# A helical minibinder against cysteine dioxygenase

The target is cysteine dioxygenase from a Planctomycetota bacterium, possibly a single domain of the protein. Its site is a surface of β-strands bordered by loops, which a 74-residue minibinder meets with its second and third helices. All structures here are predictions, and every verdict on binding is computed from them rather than measured.

Target sequence: MPETLIQRVETGAERALEEYVQTVRGHVEGPAPIEETVENIVQAQTELISPEFQMPDAYRRVKEGAPYTRNLVYQDPSNRFSVISICWGPFQETSVHDHIHWCVVGVLEGAIHAIDYQRLDDETEQGRARLAIHKSTLHPAGSVIGLTPPPRTNIHKMSNGGHAQAISLHTYGDAGTKARVFAPVAGTFEIVDLEFHNP

Starting binder sequence: MKLSEEEKERRREVIREAAREIIEKLGDEELSLRELYDEVVELTKERVGSELTDEEKAKVKEYVLLIREKRKQR

Modelled complex:
């Protein structure tokens, strides 16, 4: 029996996402330095998240009670990169955190508000960090941002910037299971484990 | 609803002021982002005398997020 129209649309989106994953793998396995690798992945994700692309249902799930939902799309067996779809309810937000390695974030649906921080201390005191707000940016659908790991520019707090659910696609240069979470008032941080909310 | 650029700017300033007032008054309480947002929206509506546009509601959330985080640095 031929696939239904709904099944063909979902299969097309799943193929596009799989092709993106293979493109990322090719860049990660290649010899380019990290900055060029991130730029290439930004380009690939920009091409993926055209207006016609819709996140497959498997990766747009919402877990009730979670602060936002992290749907794992792909995790490299050698933990060289991961691809995660994040679904944001209208008032959901992250901690202030950074990414240990590079990342690429694209906004598929809605908008994401990011408050970026810079680190003011010299990073010599374990578990401590002084932060200042650097800027606040509203990223509309279609935006793709690449972040490399200079510590001062990779610290942020993200939230849903609109009134409808938002969806963003995150590609990390690691397993996507750890973050450094900051407590700006206390001037501290800790490394935390992050869970995925999909089976 | 059609608003002049002058009226849009005036209403944005009302939003900004309302967000500062609400967060100064309530920012030390354990209120959610939604609760702070709702307070600012209602105060703004009272002051401008009308419903807020979708753009203005997005500005309320933007100002609440930023002002709340700035307060934590004090």
């Amino acid at each position: 029996m031929p696939e239904t129209l709904i099944q063909r649309v979902e299969t097309g989106a799943e193929r596009a996402l799989e092709e993106y994953v293979q493109t990322v793998r090719g860049h990660v396995e290649g010899p380019a330095p990290i900055e060029e690798t991130v730029e290439n992945i930004v380009q690939a994700q920009t091409e993926l998240i055209s207006p016609e692309f819709q996140m497959p249902d498997a990766y747009r799930r919402v877990k009730e009670g979670a602060p936002y939902t992290r749907n794992l799309v792909y995790q490299d067996p050698s933990n060289r990169f991961s691809v995660i779809s994040i679904c944001w309810g209208p008032f959901q937000e992250t901690s202030v955190h950074d990414h240990i390695h590079w990342c690429v974030v694209g906004v598929l649906e809605g908008a994401i508000h990011a408050i970026d921080y810079q680190r003011l201390d010299d990073e010599t005191e374990q578990g401590r960090a002084r932060l200042a707000i650097h800027k606040s940016t509203l990223h509309p659908a279609g935006s793709v941002i690449g972040l490399t790991p200079p510590p001062r520019t990779n610290i942020h707090k993200m939230s849903n910037g609109g009134h409808a659910q938002a969806i963003s696609l995150h590609t990390y240069g690691d397993a996507g299971t750890k973050a450094r979470v900051f407590a700006p008032v206390a001037g501290t941080f800790e490394i935390v484990d992050l869970e995925f909310h999909n089976p | 609803m059609k608003l002049s650029e002058e009226e849009k700017e005036r209403r944005r300033e009302v939003i900004r002021e309302a967000a500062r007032e609400i967060i100064e008054k309530l920012g030390d309480e354990e209120l959610s982002l939604r609760e702070l947002y709702d307070e600012v929206v209602e105060l703004t509506k009272e002051r401008v005398g009308s419903e807020l546009t979708d753009e203005e509601k997005a500005k309320v959330k933007e100002y609440v997020l930023l002002i709340r985080e700035k307060r934590k640095q004090r």

Every change is to the binder, and each candidate is built on the best design so far.

## Helix 2 and the loop around target Phe91 and Glu93

Taken alone, Tyr37→Met is predicted to make binding far weaker than in the starting design. The tyrosine, on helix 2, rests against target Phe91 and His163, whereas the methionine variant has no reliable placement. A flexible chain may be a poor substitute for a flat ring among these aromatic neighbours, and Tyr37 stays.

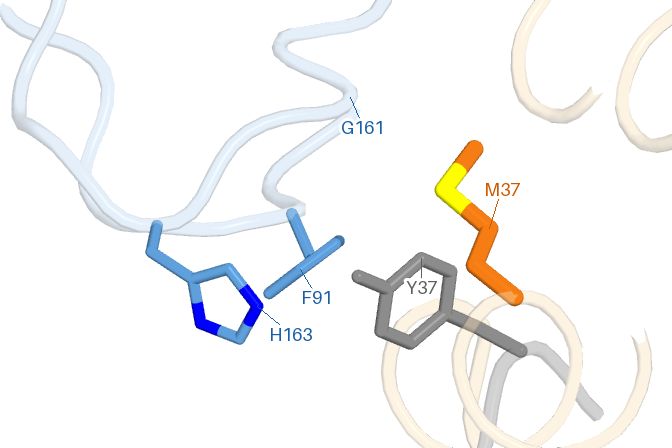
Tyr37→Met near target Phe91, Gly161 and His163, with the old side chain gray, the new one orange and target residues blue. Dashes in these pictures mark polar contacts in a single prediction; a bond that most other predictions lack is treated as absent in the text.

Predicted binding by the Arg34→His variant trails that of the starting design by a wide margin. Binder Arg34 also lies against target Phe91, and with histidine the binder's position becomes uncertain. Arginine, which is kept, may reach across the ring in a way the shorter histidine cannot.

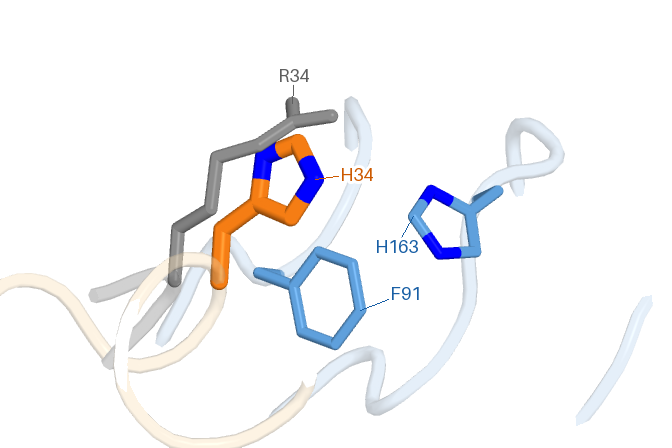
Arg34→His beside target Phe91 and His163.

The Arg34→Tyr/Ala58→Met/Arg68→Asn/Glu69→Trp variant's modelled grip is much looser than before. Besides binder Arg34, it replaces Ala58, which grazes target Gly161, and Arg68, which forms a salt bridge with target Glu93. It also removes binder Glu69, which sits against target Ile115 and Lys157 and hydrogen-bonds to Tyr117. No convincing complex emerges, and the set is dropped. Losing the polar pairings could contribute, but no single change can be blamed.

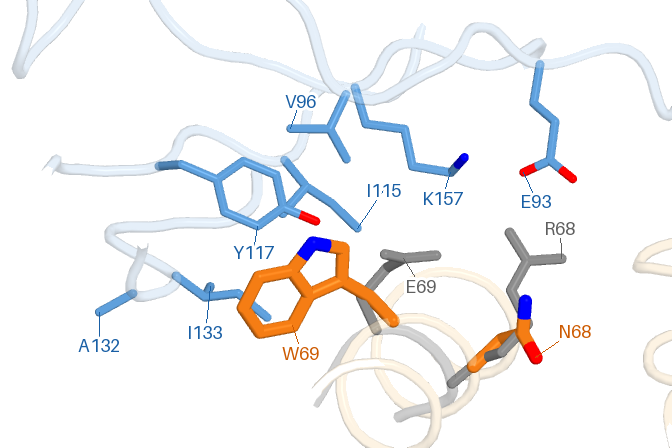
Glu69→Trp and Arg68→Asn, overlaid on the earlier pose, near target Glu93, Ile115, Tyr117 and Lys157.

In this model, Leu33→Lys appears to leave the binder far worse at binding. The leucine, on helix 2, nestles against target Phe91 and Glu93, while the lysine variant finds no settled position. Although lysine could in principle pair with the glutamate, partly burying a charge here probably costs more than it returns. Leucine remains.

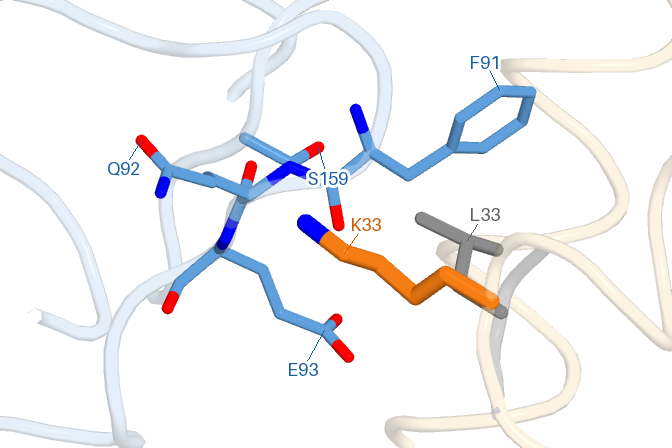
Leu33→Lys, overlaid on the earlier pose, near target Phe91, Gln92, Glu93 and Ser159.

Arg34→Phe/Tyr37→Thr/Lys57→Tyr/Glu62→Gln, assessed against the target, gives a large loss in predicted affinity. Beforehand, binder Arg34 and Tyr37 lean on target Phe91, binder Tyr37 and Lys57 meet target His163, and binder Glu62 just brushes target His113. The candidate cannot be placed with confidence and is set aside. Disturbing the cluster around target Phe91 is a plausible cause, though the changes are not separated.

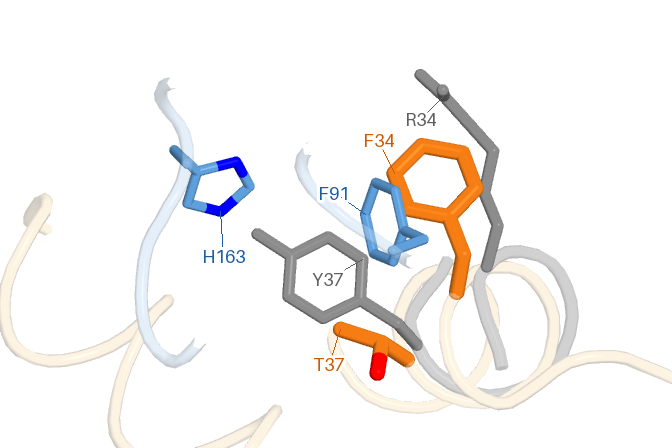
Arg34→Phe and Tyr37→Thr, overlaid on the earlier pose, beside target Phe91 and His163.

## Helix 3, from target His163 to Glu93

Arg68→His appears strongly detrimental to computed binding. The arginine bridges to target Glu93, despite lying near the like charge of target Lys157, and the histidine variant lacks a dependable pose. Histidine is shorter and mostly uncharged, so it probably cannot maintain that bridge. The starting design remains the best so far.

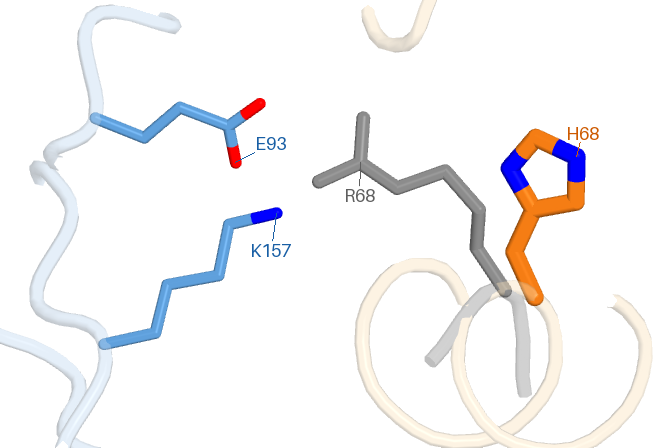
Arg68→His near target Glu93 and Lys157.

On its own, Ala58→Ile is expected to make the binder hold the target more tightly. Where alanine only skims target Gly161, isoleucine presses against target His163, and binder Asp54 now packs against that histidine too. The larger nonpolar side chain seems to fill spare room beside the loop. This change is carried forward.

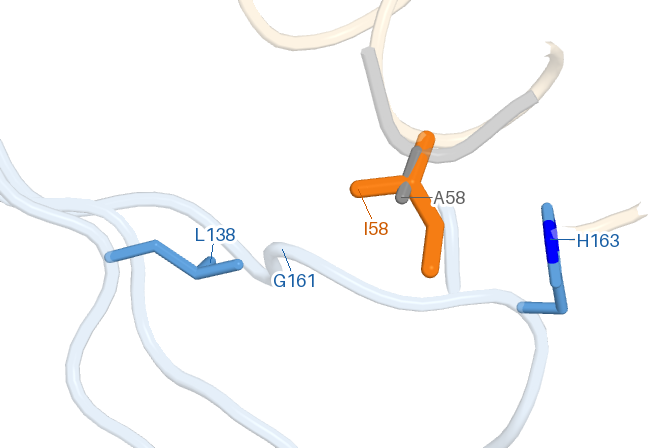
Ala58→Ile near target Leu138, Gly161 and His163.

Modelled binding by the Leu65→Val variant surpasses that of the best design so far. Leucine touches target His113 and Ser159, while valine retains only His113, and binder Lys61 loses its contact with target Gly161. These losses do not explain the gain, though a smaller side chain may let the helix sit more comfortably on the strands. Val65 joins Ile58 in the binder.

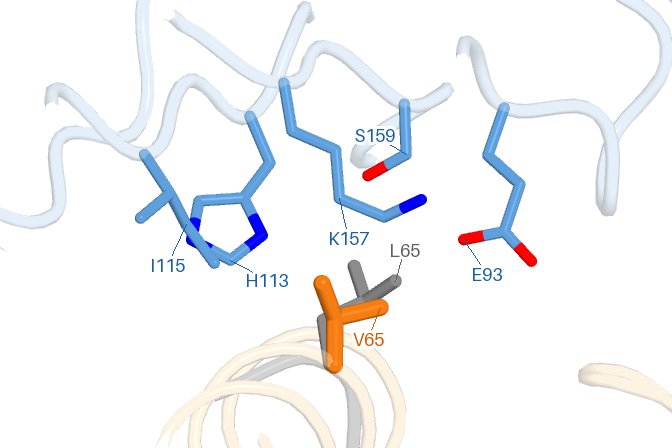
Leu65→Val near target His113, Ile115, Lys157 and Ser159.

The Arg68→Gln variant's predicted grip is looser than before. The salt bridge to target Glu93 disappears, and glutamine makes no lasting contact in its place. Together with the histidine result, this suggests that a long, positive side chain is worth having even close to target Lys157. Arginine is retained.

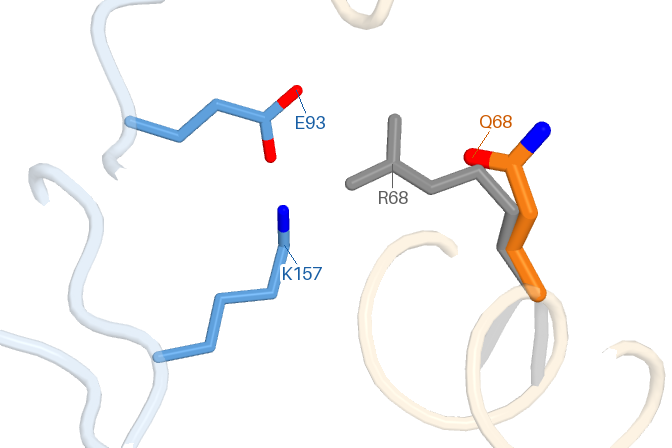
Arg68→Gln near target Glu93 and Lys157.

In this model, Lys57→Arg appears to leave the binder no better or worse at binding. Either side chain lies against target His163, and both are long and positively charged, which probably makes them interchangeable here. The best design so far keeps its lysine.

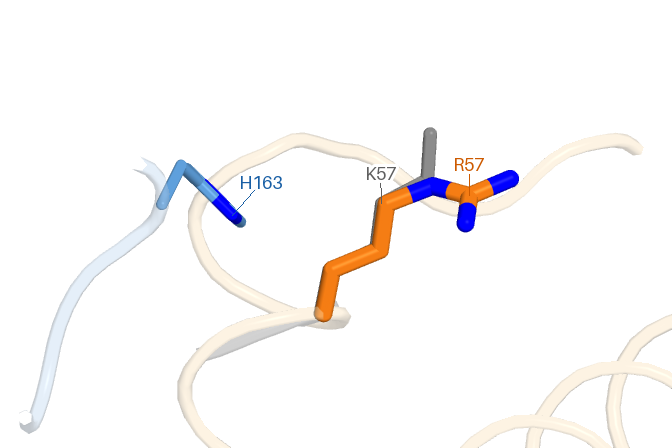
Lys57→Arg beside target His163.

## Across the target's loops and strands

For Leu33→Asn/Asp54→Tyr/Val65→Tyr/Lys70→Leu, the computed result is a steep loss in affinity. In the best design so far, binder Leu33 meets target Phe91 and Glu93, and binder Asp54 makes a backbone hydrogen bond with target His163. Binder Val65 and Lys70 touch target His113 and Ile133, respectively. The candidate has no trustworthy bound arrangement and is discarded. A polar residue at 33 or crowding at 65 could be responsible, but neither is isolated.

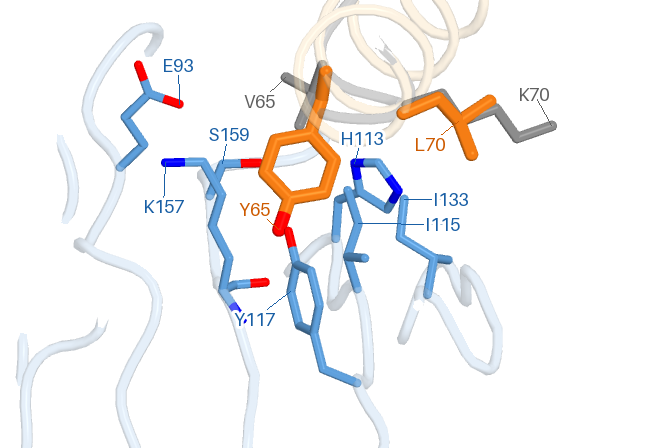
Val65→Tyr and Lys70→Leu, overlaid on the earlier pose, near target His113, Ile115, Ile133 and Ser159.

Leu33→Ile appears inconsequential for predicted binding. Isoleucine stays against target Glu93 but loses Phe91, and binder Glu69 now lies near the like charge of target Glu93. Given the lysine result, nonpolar character may matter more at position 33 than exact shape. The change is not adopted.

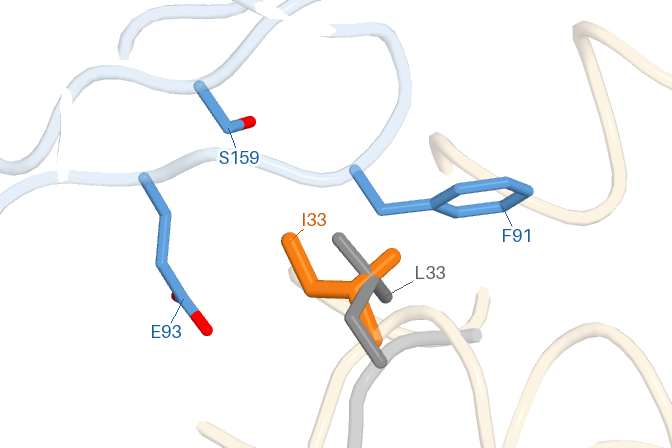
Leu33→Ile near target Phe91, Glu93 and Ser159.

Taken as a set, Leu33→Phe/Lys57→Gln/Glu69→Thr/Lys72→Trp is predicted to bind far less tightly than the best design so far. The phenylalanine keeps target Phe91 but loses Glu93, the glutamine still meets target His163, and the tryptophan scarcely reaches target Val185, where lysine rested. The threonine touches target Ile115, Tyr117 and Ile133, but lacks the glutamate's hydrogen bond to Tyr117 and its salt bridge with Lys157. Binder Leu66 and Gln73 also slip away from target Ile133 and Ala132, respectively. The lost polar bonds are a plausible but unproven cause, and none of these changes is kept.

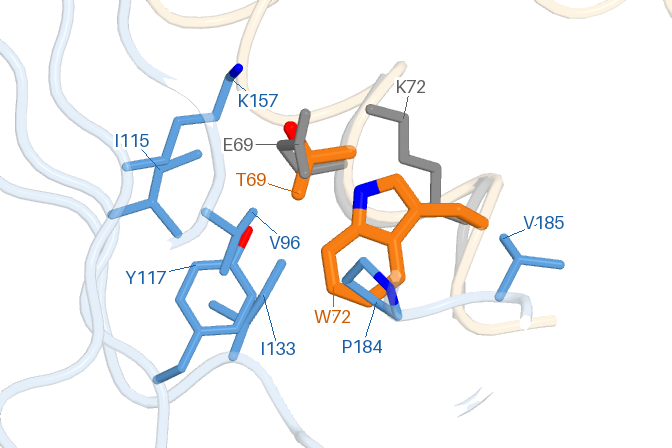
Glu69→Thr and Lys72→Trp near target Ile115, Tyr117, Ile133, Lys157 and Val185.

Computed binding by the Tyr37→Val/Lys57→Asp/Lys61→Tyr/Leu66→Ile variant falls far behind that of the best design so far. Binder Lys61 ordinarily hydrogen-bonds to the backbone of target Pro90, Asn160 and Gly162 and, like binder Tyr37, lies against target Phe91. Binder Lys57 meets target His163, while binder Leu66 covers target Ile133 and Ser136. The candidate's placement is uncertain, and it is dropped. Tyrosine is unlikely to reproduce the bonding of lysine's ammonium group, although losing the ring at 37 might be enough by itself.

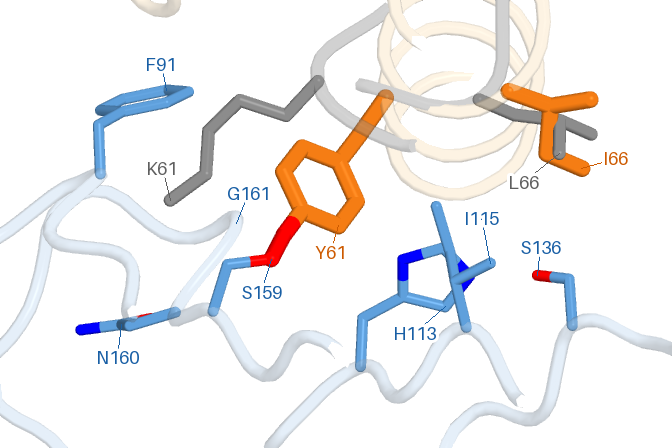
Lys61→Tyr and Leu66→Ile near target Phe91, Ile115, Ser136 and Asn160.

The Arg20→Lys/Lys57→Arg/Glu62→Met/Gln73→Leu variant's modelled grip is tighter than before. Methionine keeps the glutamate's contact with target His113 and extends to Leu138. Leucine trades the glutamine's hydrogen bond to the backbone of target Leu131 for packing against that residue, while retaining Ala132 and Ile133. Binder Leu66 also gains target Ile115.

Binder position 20, on helix 1, makes no steady target contact either way, and Arg57, neutral when tried alone, still meets target His163. Added nonpolar packing at 62 and 73 is therefore the likeliest explanation, though neither change is tested separately. The whole set is carried forward.

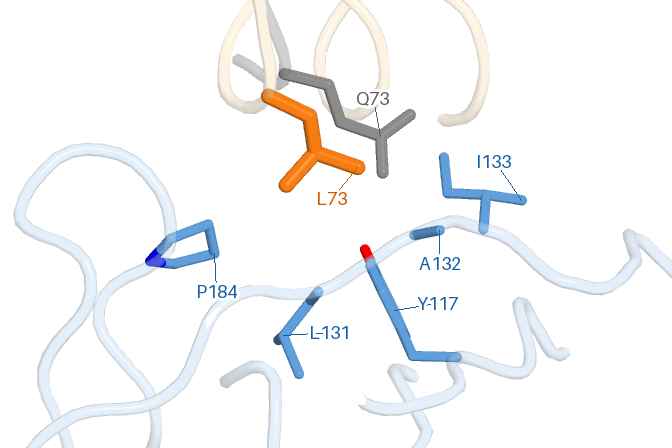
Gln73→Leu near target Tyr117, Leu131, Ala132, Ile133 and Pro184.

## The whole interface

The best design overall carries Arg20→Lys/Lys57→Arg/Ala58→Ile/Glu62→Met/Leu65→Val/Gln73→Leu. It is predicted to bind far better than the starting design, and its interface is modelled with confidence.

Final binder sequence: MKLSEEEKERRREVIREAAKEIIEKLGDEELSLRELYDEVVELTKERVGSELTDEERIKVKMYVVLIREKRKLR

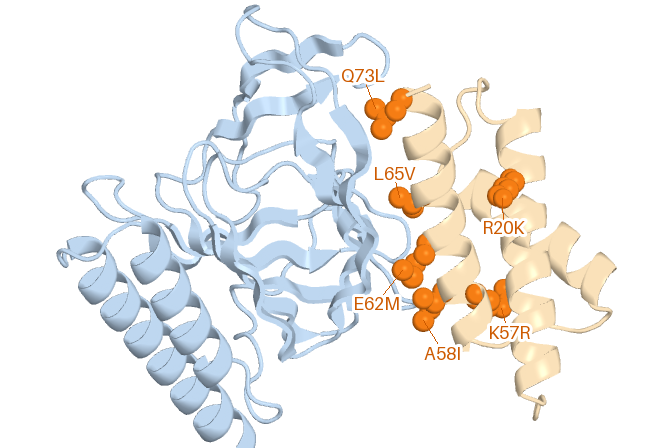
The final complex, with the target pale blue, the binder pale orange and side chains that differ from the start as orange spheres.

Around target Phe91 and Glu93, the predictions favor a binder with leucine or isoleucine at 33, arginine at 34 and tyrosine at 37, plus Arg68 to form the salt bridge. They are also consistent with keeping binder Lys61 against the target's loop backbone and binder Glu69 against target Tyr117 and Lys157, although these are only ever changed alongside other residues.

Elsewhere on helix 3, the predictions favor nonpolar side chains sized to their surroundings: isoleucine at 58 beside target His163, the compact valine at 65 over target His113, and, on shared evidence, methionine at 62 and leucine at 73 against the hydrophobic strand residues. Position 57 accepts lysine or arginine. The changes to avoid, by these predictions, are lysine at 33, histidine at 34, loss of the ring at 37, and shorter, uncharged side chains at 68.